Reshaping a minibinder against an anti-sigma factor antagonist

The surface this binder covered on its target, an anti-sigma factor antagonist, was mostly helical. One stretch offered small residues alongside methionine, lysine and tyrosine, while a neighboring stretch was rich in hydrophobic side chains. The binder, a 71-residue helical miniprotein, lay across both. All structures and shifts in binding described here came from computation, not experiment.

Target sequence: MAIIQSERDGVFIFKLDGKIIAPDVQELTDVVQNALSQANDSPKLVFDFKDVTGMDSSGLGALMKIYAAIHPLGGTIAVINVNKHVKNLIVMARLITVFRNFESEDEAIWELLNPPPESPQ

Starting binder: SSMSIEEIIVILEPLLKKVEKTKLSEEDKEYVYELLDFLEKQIEEEEEEASEEEIEELEELIERIKSILNQ

The two are predicted to dock like this:
């Protein structure tokens, strides 16, 4: 697995290449943790799945752990270019609203920087 | 690499709320069971560090979600 990290408008972008499976999952969590050590309040992360060819339960677990770590900080996660190889992630994002799914990097960054008003209770 | 009790709760609580409010398709239920299996493994890895009471509470949340899915 390869990870290309960048930053745009204060949003961390992680372009993932290959399969998100053990043992490579630890590298993903380490890269994200290092980026978060530089983060301000409310870290905003984008994961780009364009070149991802597979993901298993350990990969999904790593993304869930990242979410759980940043959620108390007011952090948010967007995913883009979700494809047929990570279809389970799409279902999870829809079911529990953990990941915000967008069509492009530009859309994801704009939406994370301009969050919708809080939902009525 | 294991999740703490608090991290597991961050996932389980919104999942419970979702399944309480929404009738899931059979395909969606299958994905929820996969997530629950993952979280149960995380709980097992944390058993030595967490109190028996904390573990029981997490397992009860999981069983409640399963109960709703079986309706």
């Amino acid at each position: 697995m390869a990870i290309i990290q960048s930053e745009r408008d204060g949003v961390f972008i992680f372009k993932l290449d290959g399969k998100i499976i053990a043992p490579d999952v630890q590298e993903l969590t380490d890269v994200v943790q290092n980026a978060l050590s530089q983060a301000n309040d409310s870290p905003k992360l984008v994961f780009d799945f364009k070149d991802v060819t597979g993901m298993d339960s350990s990969g999904l677990g790593a993304l869930m752990k990242i979410y759980a770590a940043i959620h108390p900080l007011g952090g948010t996660i967007a995913v883009i270019n979700v494809n047929k190889h990570v279809k389970n992630l799409i279902v999870m994002a829809r079911l529990i609203t953990v990941f915000r799914n967008f069509e492009s990097e530009d859309e994801a960054i704009w939406e994370l920087l301009n969050p919708p008003p809080e939902s009525p209770q | 690499s294991s999740m703490s009790i608090e991290e597991i709760i961050v996932i389980l609580e919104p999942l419970l709320k979702k399944v309480e409010k929404t009738k899931l398709s059979e395909e969606d239920k299958e994905y929820v069971y996969e997530l629950l299996d993952f979280l149960e493994k995380q709980i097992e890895e944390e058993e030595e560090e967490a109190s028996e009471e904390e573990i029981e509470e997490l397992e009860e949340l999981i069983e409640r979600i399963k109960s709703i899915l079986n309706q």

Each variant was compared with the parent sequence, meaning the best design up to that point.

The first change was I11V, in the binder's first helix, where isoleucine rested against the target's M64. The variant was predicted to bind about as tightly as the parent sequence. Valine kept M64 and also met M92, suggesting that this hydrophobic spot could spare a methyl group.

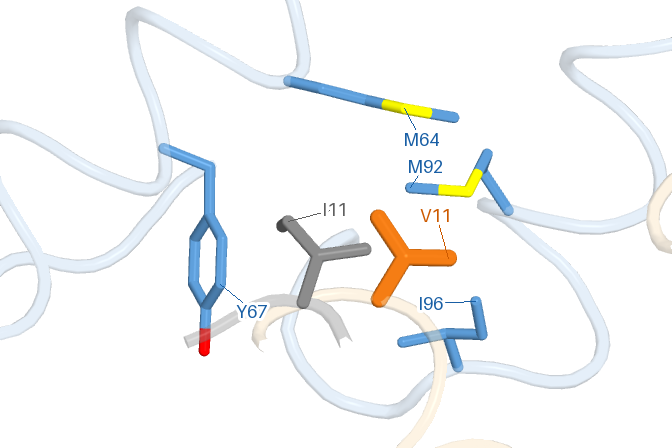
I11V near the target's M64, Y67, M92 and I96, with the old side chain gray, the new one orange and target residues blue. Throughout, dashed lines are the polar contacts of just the one model drawn; the description keeps to bonds found in a majority of the models.

S1M/Y31W changed the binder's first residue, which only grazed the target's Q26 and K65, and a second-helix tyrosine lying against N88 and V91. Predicted binding hardly moved. Methionine reached A62 and K65, and tryptophan covered V91, M92 and L95, but the added hydrophobic bulk brought no net gain.

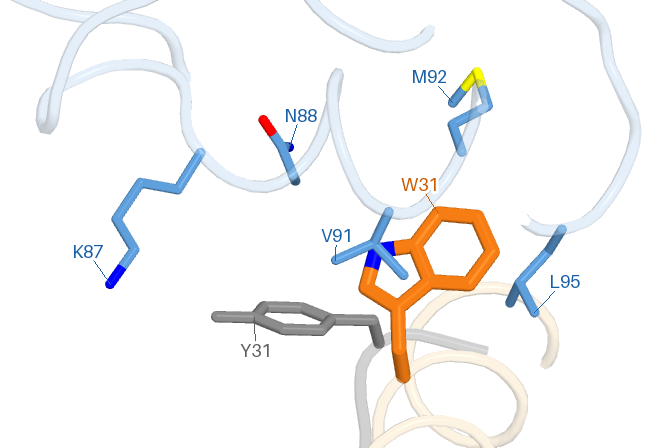
Y31W beside the target's N88, V91, M92 and L95.

I11F/K18W put aromatic rings at two first-helix positions that had touched the target's M64 and L95, respectively. This variant was predicted to bind more weakly. It could not be placed reliably on the target, perhaps because one or both rings were too large for the space.

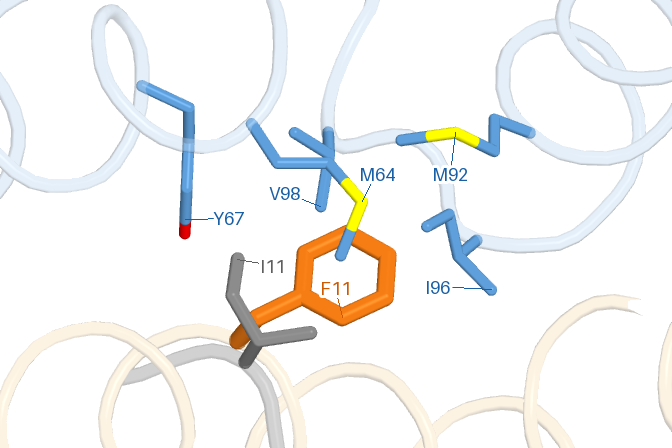
I11F among the target's M64, Y67, M92 and I96.

S2T altered a residue in the binder's opening loop whose backbone hydrogen-bonded to the target's K65. The prediction was essentially unchanged. Threonine kept the bond, as might be expected of an interaction made by the main chain.

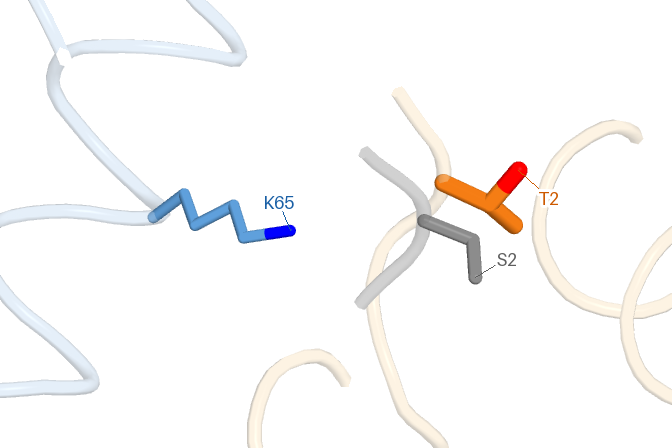
S2T next to the target's K65.

In M3L/F38L, leucine replaced both a loop methionine touching the target's K65 and a second-helix phenylalanine lying over G61. Weaker binding was predicted, and no dependable binding arrangement emerged. Both swaps preserved hydrophobic character, so shape may have mattered, though neither could be blamed individually.

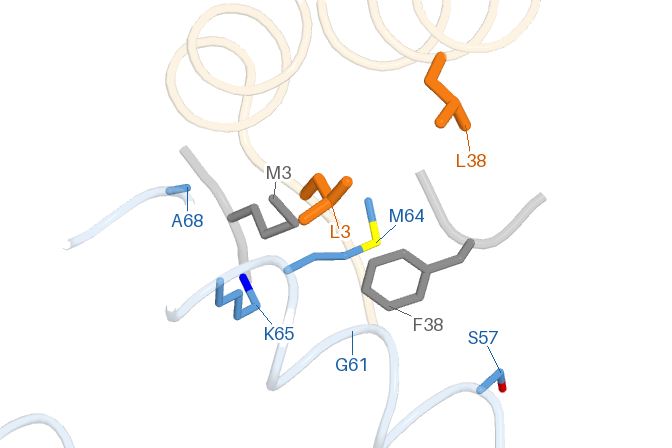
M3L and F38L with the target's S57, G61, M64 and K65.

E7R/F38N reversed the charge of a first-helix glutamate resting on the target's A68 and exchanged the ring over G61 for a short amide. The pair was predicted to bind more weakly, with its position on the target uncertain. Arginine near the target's K65 could have been repelled, although asparagine may also have contributed.

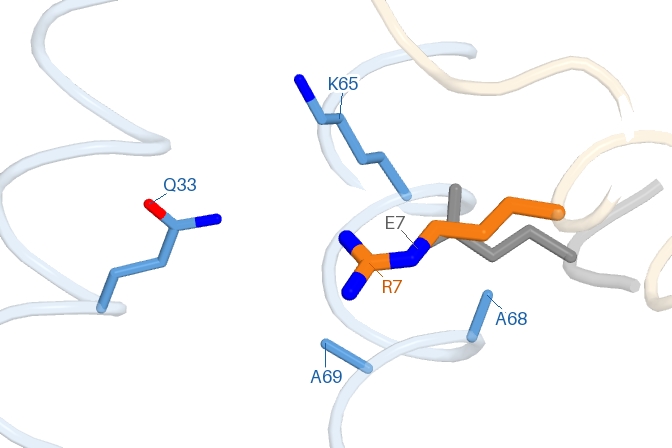
E7R near the target's K65, A68 and A69.

Next came K18I/L35N. The binder's K18 leaned on the target's L95, while L35, in the second helix, lightly brushed M64, M92 and I96. Predicted binding weakened, and the modelled complex was unreliable. A polar asparagine may have been poorly suited to those greasy neighbors, or the branched isoleucine may have fitted badly.

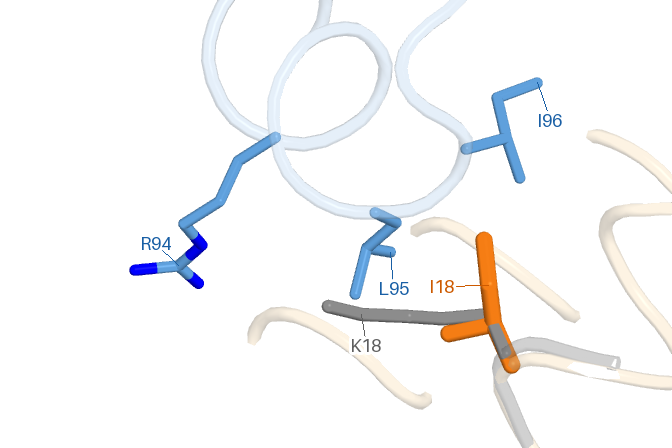
K18I laid onto the earlier design's pose, near the target's R94, L95 and I96.

E34D/F38I shortened a second-helix glutamate that skimmed the target's N88 and again replaced the ring over G61. Binding was predicted to stay about level. Aspartate made no lasting contact, while isoleucine met S57, L60 and M64, so an aromatic ring did not appear essential at binder position 38.

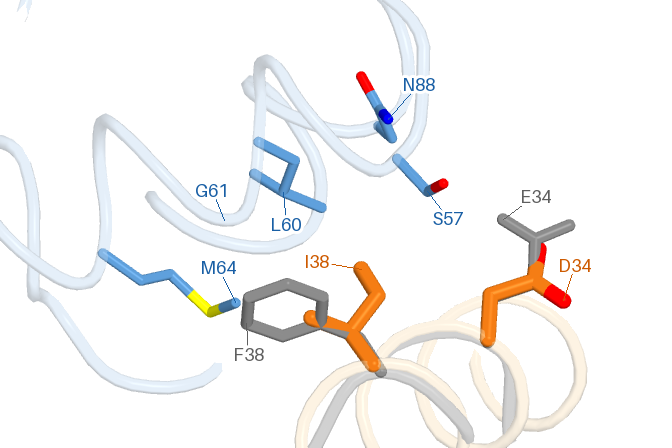
F38I and E34D with the target's S57, L60, M64 and N88.

L15V trimmed a first-helix leucine that sat against the target's I96. It made little difference to predicted binding. Valine still reached I96, and changes elsewhere may have offset each other: the binder's P14 gained contact with the target's Y67, for example, while its D28 lost a salt bridge to R94.

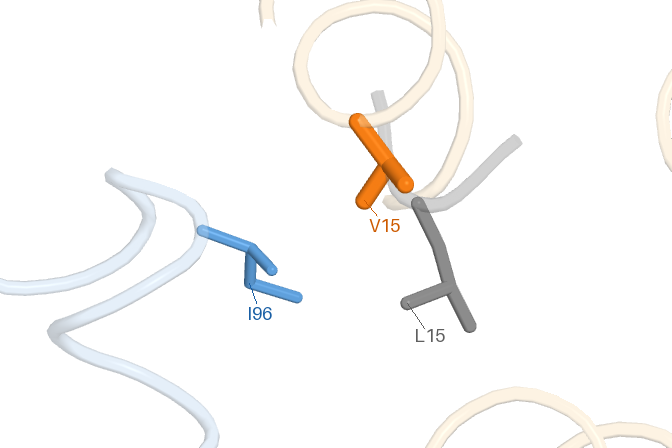
L15V facing the target's I96.

L15I/F38Y revisited the binder residues touching I96 and G61. This variant, too, was predicted to bind much like the parent sequence, which was still the starting design. Isoleucine held on to I96 and tyrosine lay against S57, suggesting that both sites accepted these close chemical relatives.

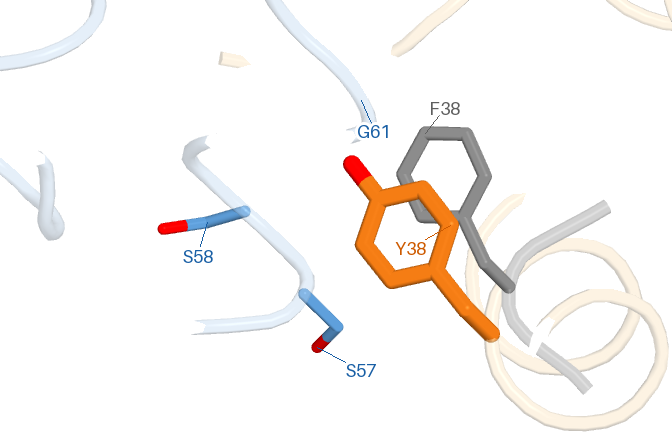
F38Y beside the target's S57, S58 and G61.

V10I/D28E lengthened two binder side chains by a carbon each. V10, in the first helix, touched the target's Y67, A68 and H71; D28, in the second, touched V91 and L95 and formed a salt bridge with R94. The variant was predicted to bind far more tightly and became the parent sequence. Isoleucine kept valine's partners and added P72, while glutamate retained V91 and the salt bridge. Fuller packing at position 10 was a plausible cause, as was a more comfortable reach to R94, but the changes were not tested separately.

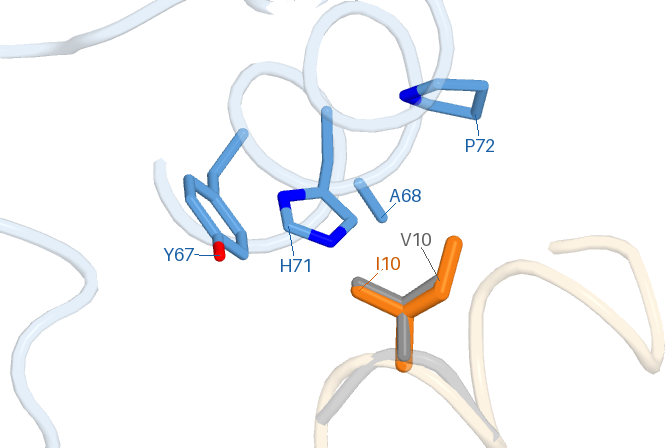
V10I against the target's Y67, A68, H71 and P72.

E28D/E34H/F38V shortened the acid paired with the target's R94, replaced a glutamate now grazing S57, and swapped out the ring over S58 and G61. The prediction was for much weaker binding, with no trustworthy placement. Aspartate had been workable in the starting design, so histidine, valine or the combination may have shared responsibility.

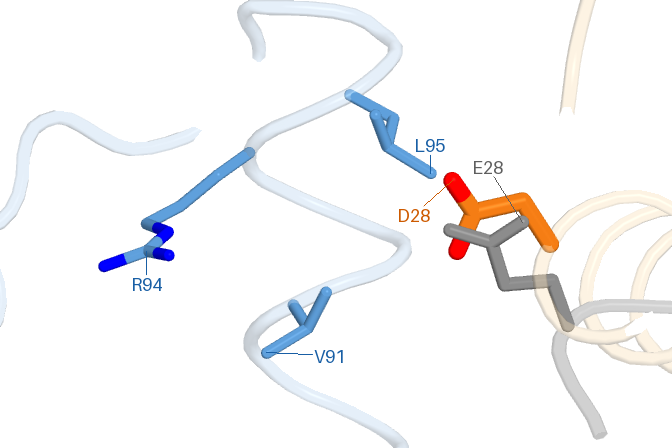
E28D near the target's V91, R94 and L95.

M3W/K18A/F38Q changed the binder's methionine against K65, its lysine against L95 and its phenylalanine over S58 and G61. Together they were predicted to bind more tightly, and all three were carried forward. Tryptophan spanned the target's M64 and K65, alanine still touched L95, and glutamine hydrogen-bonded to the backbone of S57. The binder's E7 also gained a salt bridge to K65. Glutamine's length may have allowed a bond beyond the reach of the earlier asparagine, and alanine may have fitted where bulkier hydrophobic residues had not, but no single change could be credited.

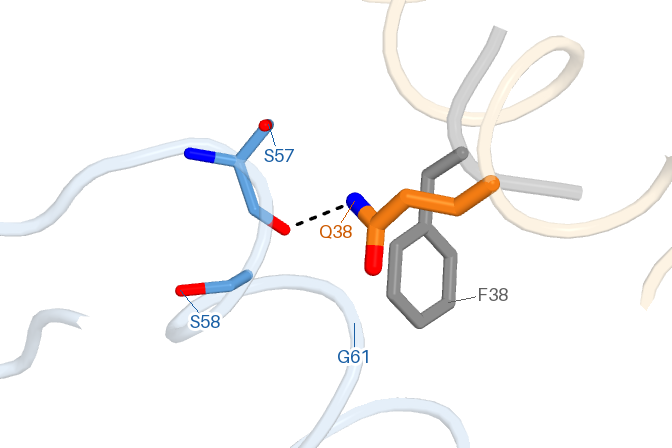
F38Q alongside the target's S57, S58 and G61.

E7W/L15F/Y31Q replaced the binder's glutamate at K65 and A68, a leucine now only brushing M92 and I96, and the tyrosine against K87, N88 and V91. Predicted binding fell sharply, and the variant found no convincing position on the target. Tryptophan could not have kept the salt bridge, and crowding at position 15 or added polarity at 31 may have compounded the loss.

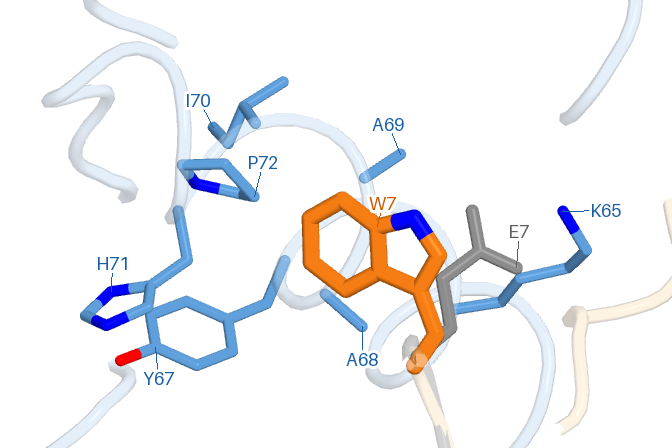
E7W laid onto the earlier design's pose, near the target's K65, A68 and A69.

S2N/Y31V altered the loop residue bonded through its backbone to the target's K65, along with that same tyrosine at K87, N88 and V91. Tighter binding was predicted, making this the new parent sequence. Asparagine preserved the backbone bond, and valine kept N88 and V91 while giving up K87. A compact hydrophobic residue may have let the helix sit more comfortably, though the contacts neither explained the gain nor separated the two changes.

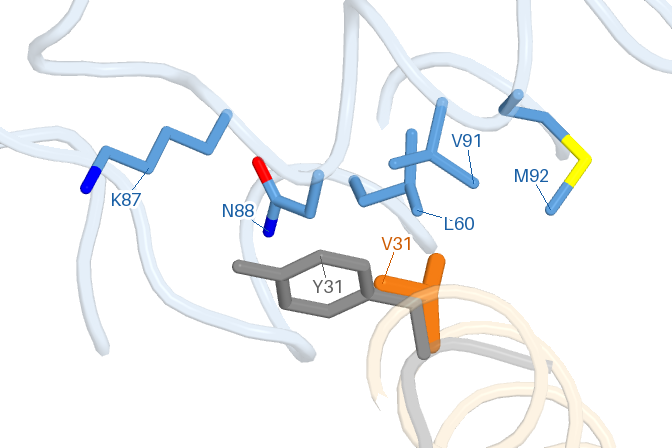
Y31V near the target's K87, N88, V91 and M92.

N2Y/P14D changed the new asparagine at the target's K65 and a first-helix proline that lightly touched I96. The variant was predicted to bind far more weakly. Yet tyrosine kept the backbone bond and leaned on K65, and aspartate hydrogen-bonded to Y67. The binder's W3 shifted from M64 to G61, and that displacement, or the cost of placing a charge near hydrophobic residues, may have outweighed the new contacts.

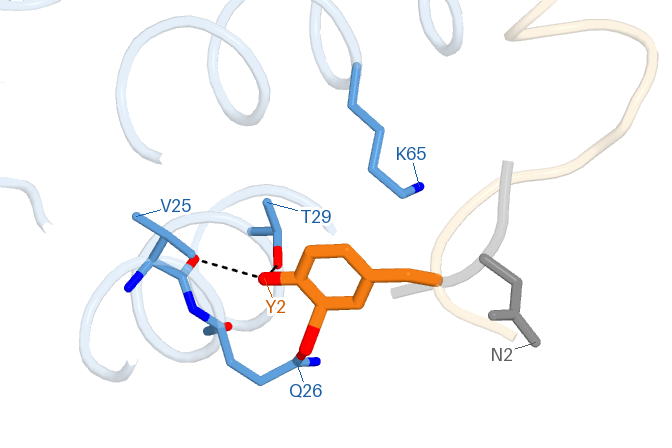
N2Y with the target's Q26, T29 and K65.

T22R replaced a threonine in the loop between the binder's first two helices, where it touched the target's L95. This single change was predicted to bind more tightly and was kept. Arginine made only glancing contact with L95, so the contacts did not account for the improvement. An effect on the loop or on the acidic binder's overall charge was possible.

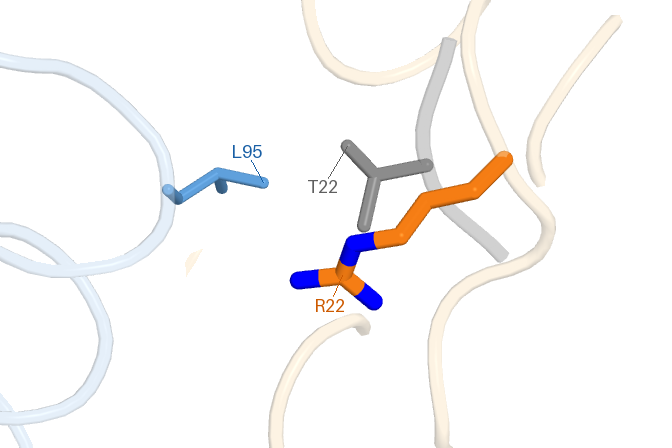
T22R beside the target's L95.

E6R/E59Q removed two negative charges from the binder, one in the first helix just within reach of the target's P72 and one in the third helix with no persistent target contact. Predicted binding was about the same. Arginine settled against P72 and glutamine stayed clear of the interface, suggesting that making the binder less acidic was not enough in itself.

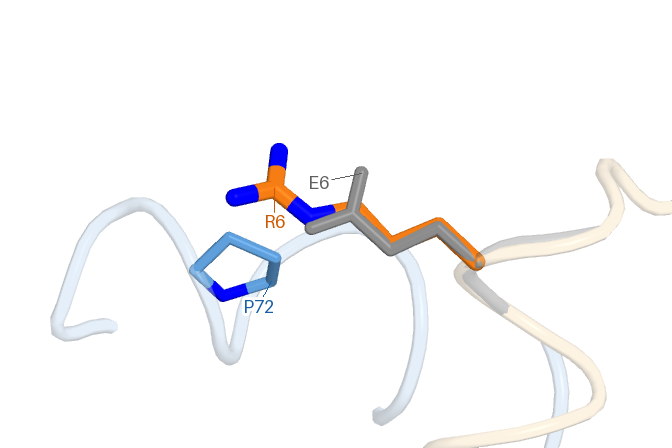
E6R next to the target's P72.

V32Q put an amide in place of a second-helix valine that had only slight contact with the target's L95. It was predicted to bind much more weakly. Glutamine hydrogen-bonded to the backbone of A93, and the binder's E28 and V31 picked up M92, but its P14 lost I96, L24 lost L95 and E7 lost A69. The valine had probably helped support the binder's shape, and a new hydrogen bond did not repay the rearrangement.

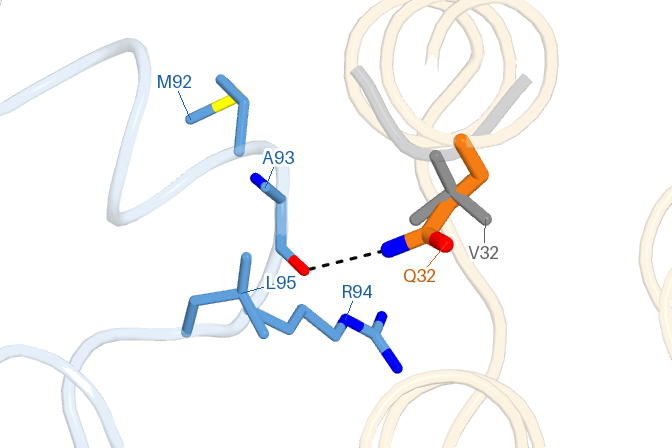
V32Q near the target's M92, A93, R94 and L95.

The best design overall was therefore the T22R variant, carrying S2N/M3W/V10I/K18A/T22R/D28E/Y31V/F38Q. It was predicted to bind far more tightly than the starting design, with a confidently modelled interface.

Final binder: SNWSIEEIIIILEPLLKAVEKRKLSEEEKEVVYELLDQLEKQIEEEEEEASEEEIEELEELIERIKSILNQ

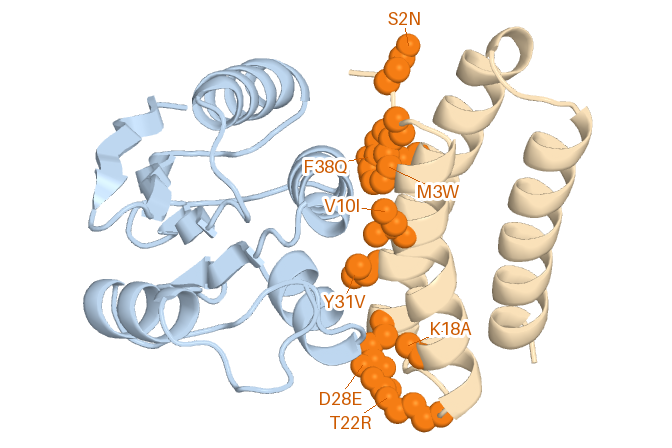
The whole final complex, with the target pale blue, the binder pale orange and side chains that differ from the start as orange spheres.

The predictions favored well-fitted hydrophobic cover over two parts of this target. Along its M64 to P72 stretch, that meant tryptophan at binder position 3, isoleucine at 10, isoleucine or valine at 11, and leucine at 35. Around its V91, L95 and I96, it meant proline at 14, an aliphatic residue at 15, alanine at 18, leucine at 24 and valine at 31, with valine retained at 32.

The favored polar features were a backbone hydrogen bond from binder position 2 to the target's K65, glutamate at 7 pairing with that same lysine, and glutamine at 38 reaching the backbone of S57. Glutamate at 28, against V91 in the final model, and arginine at 22 completed the preferred set. Most of these residues were changed in combination, so their individual worth remained uncertain.

The predictions argued against glutamine at 32 and, less directly, against large rings at 11, 15 or 18, loss of the acid at 7, and polar replacements at 14, 31 or 35. They favored new hydrogen bonds only where the surrounding hydrophobic packing stayed in place.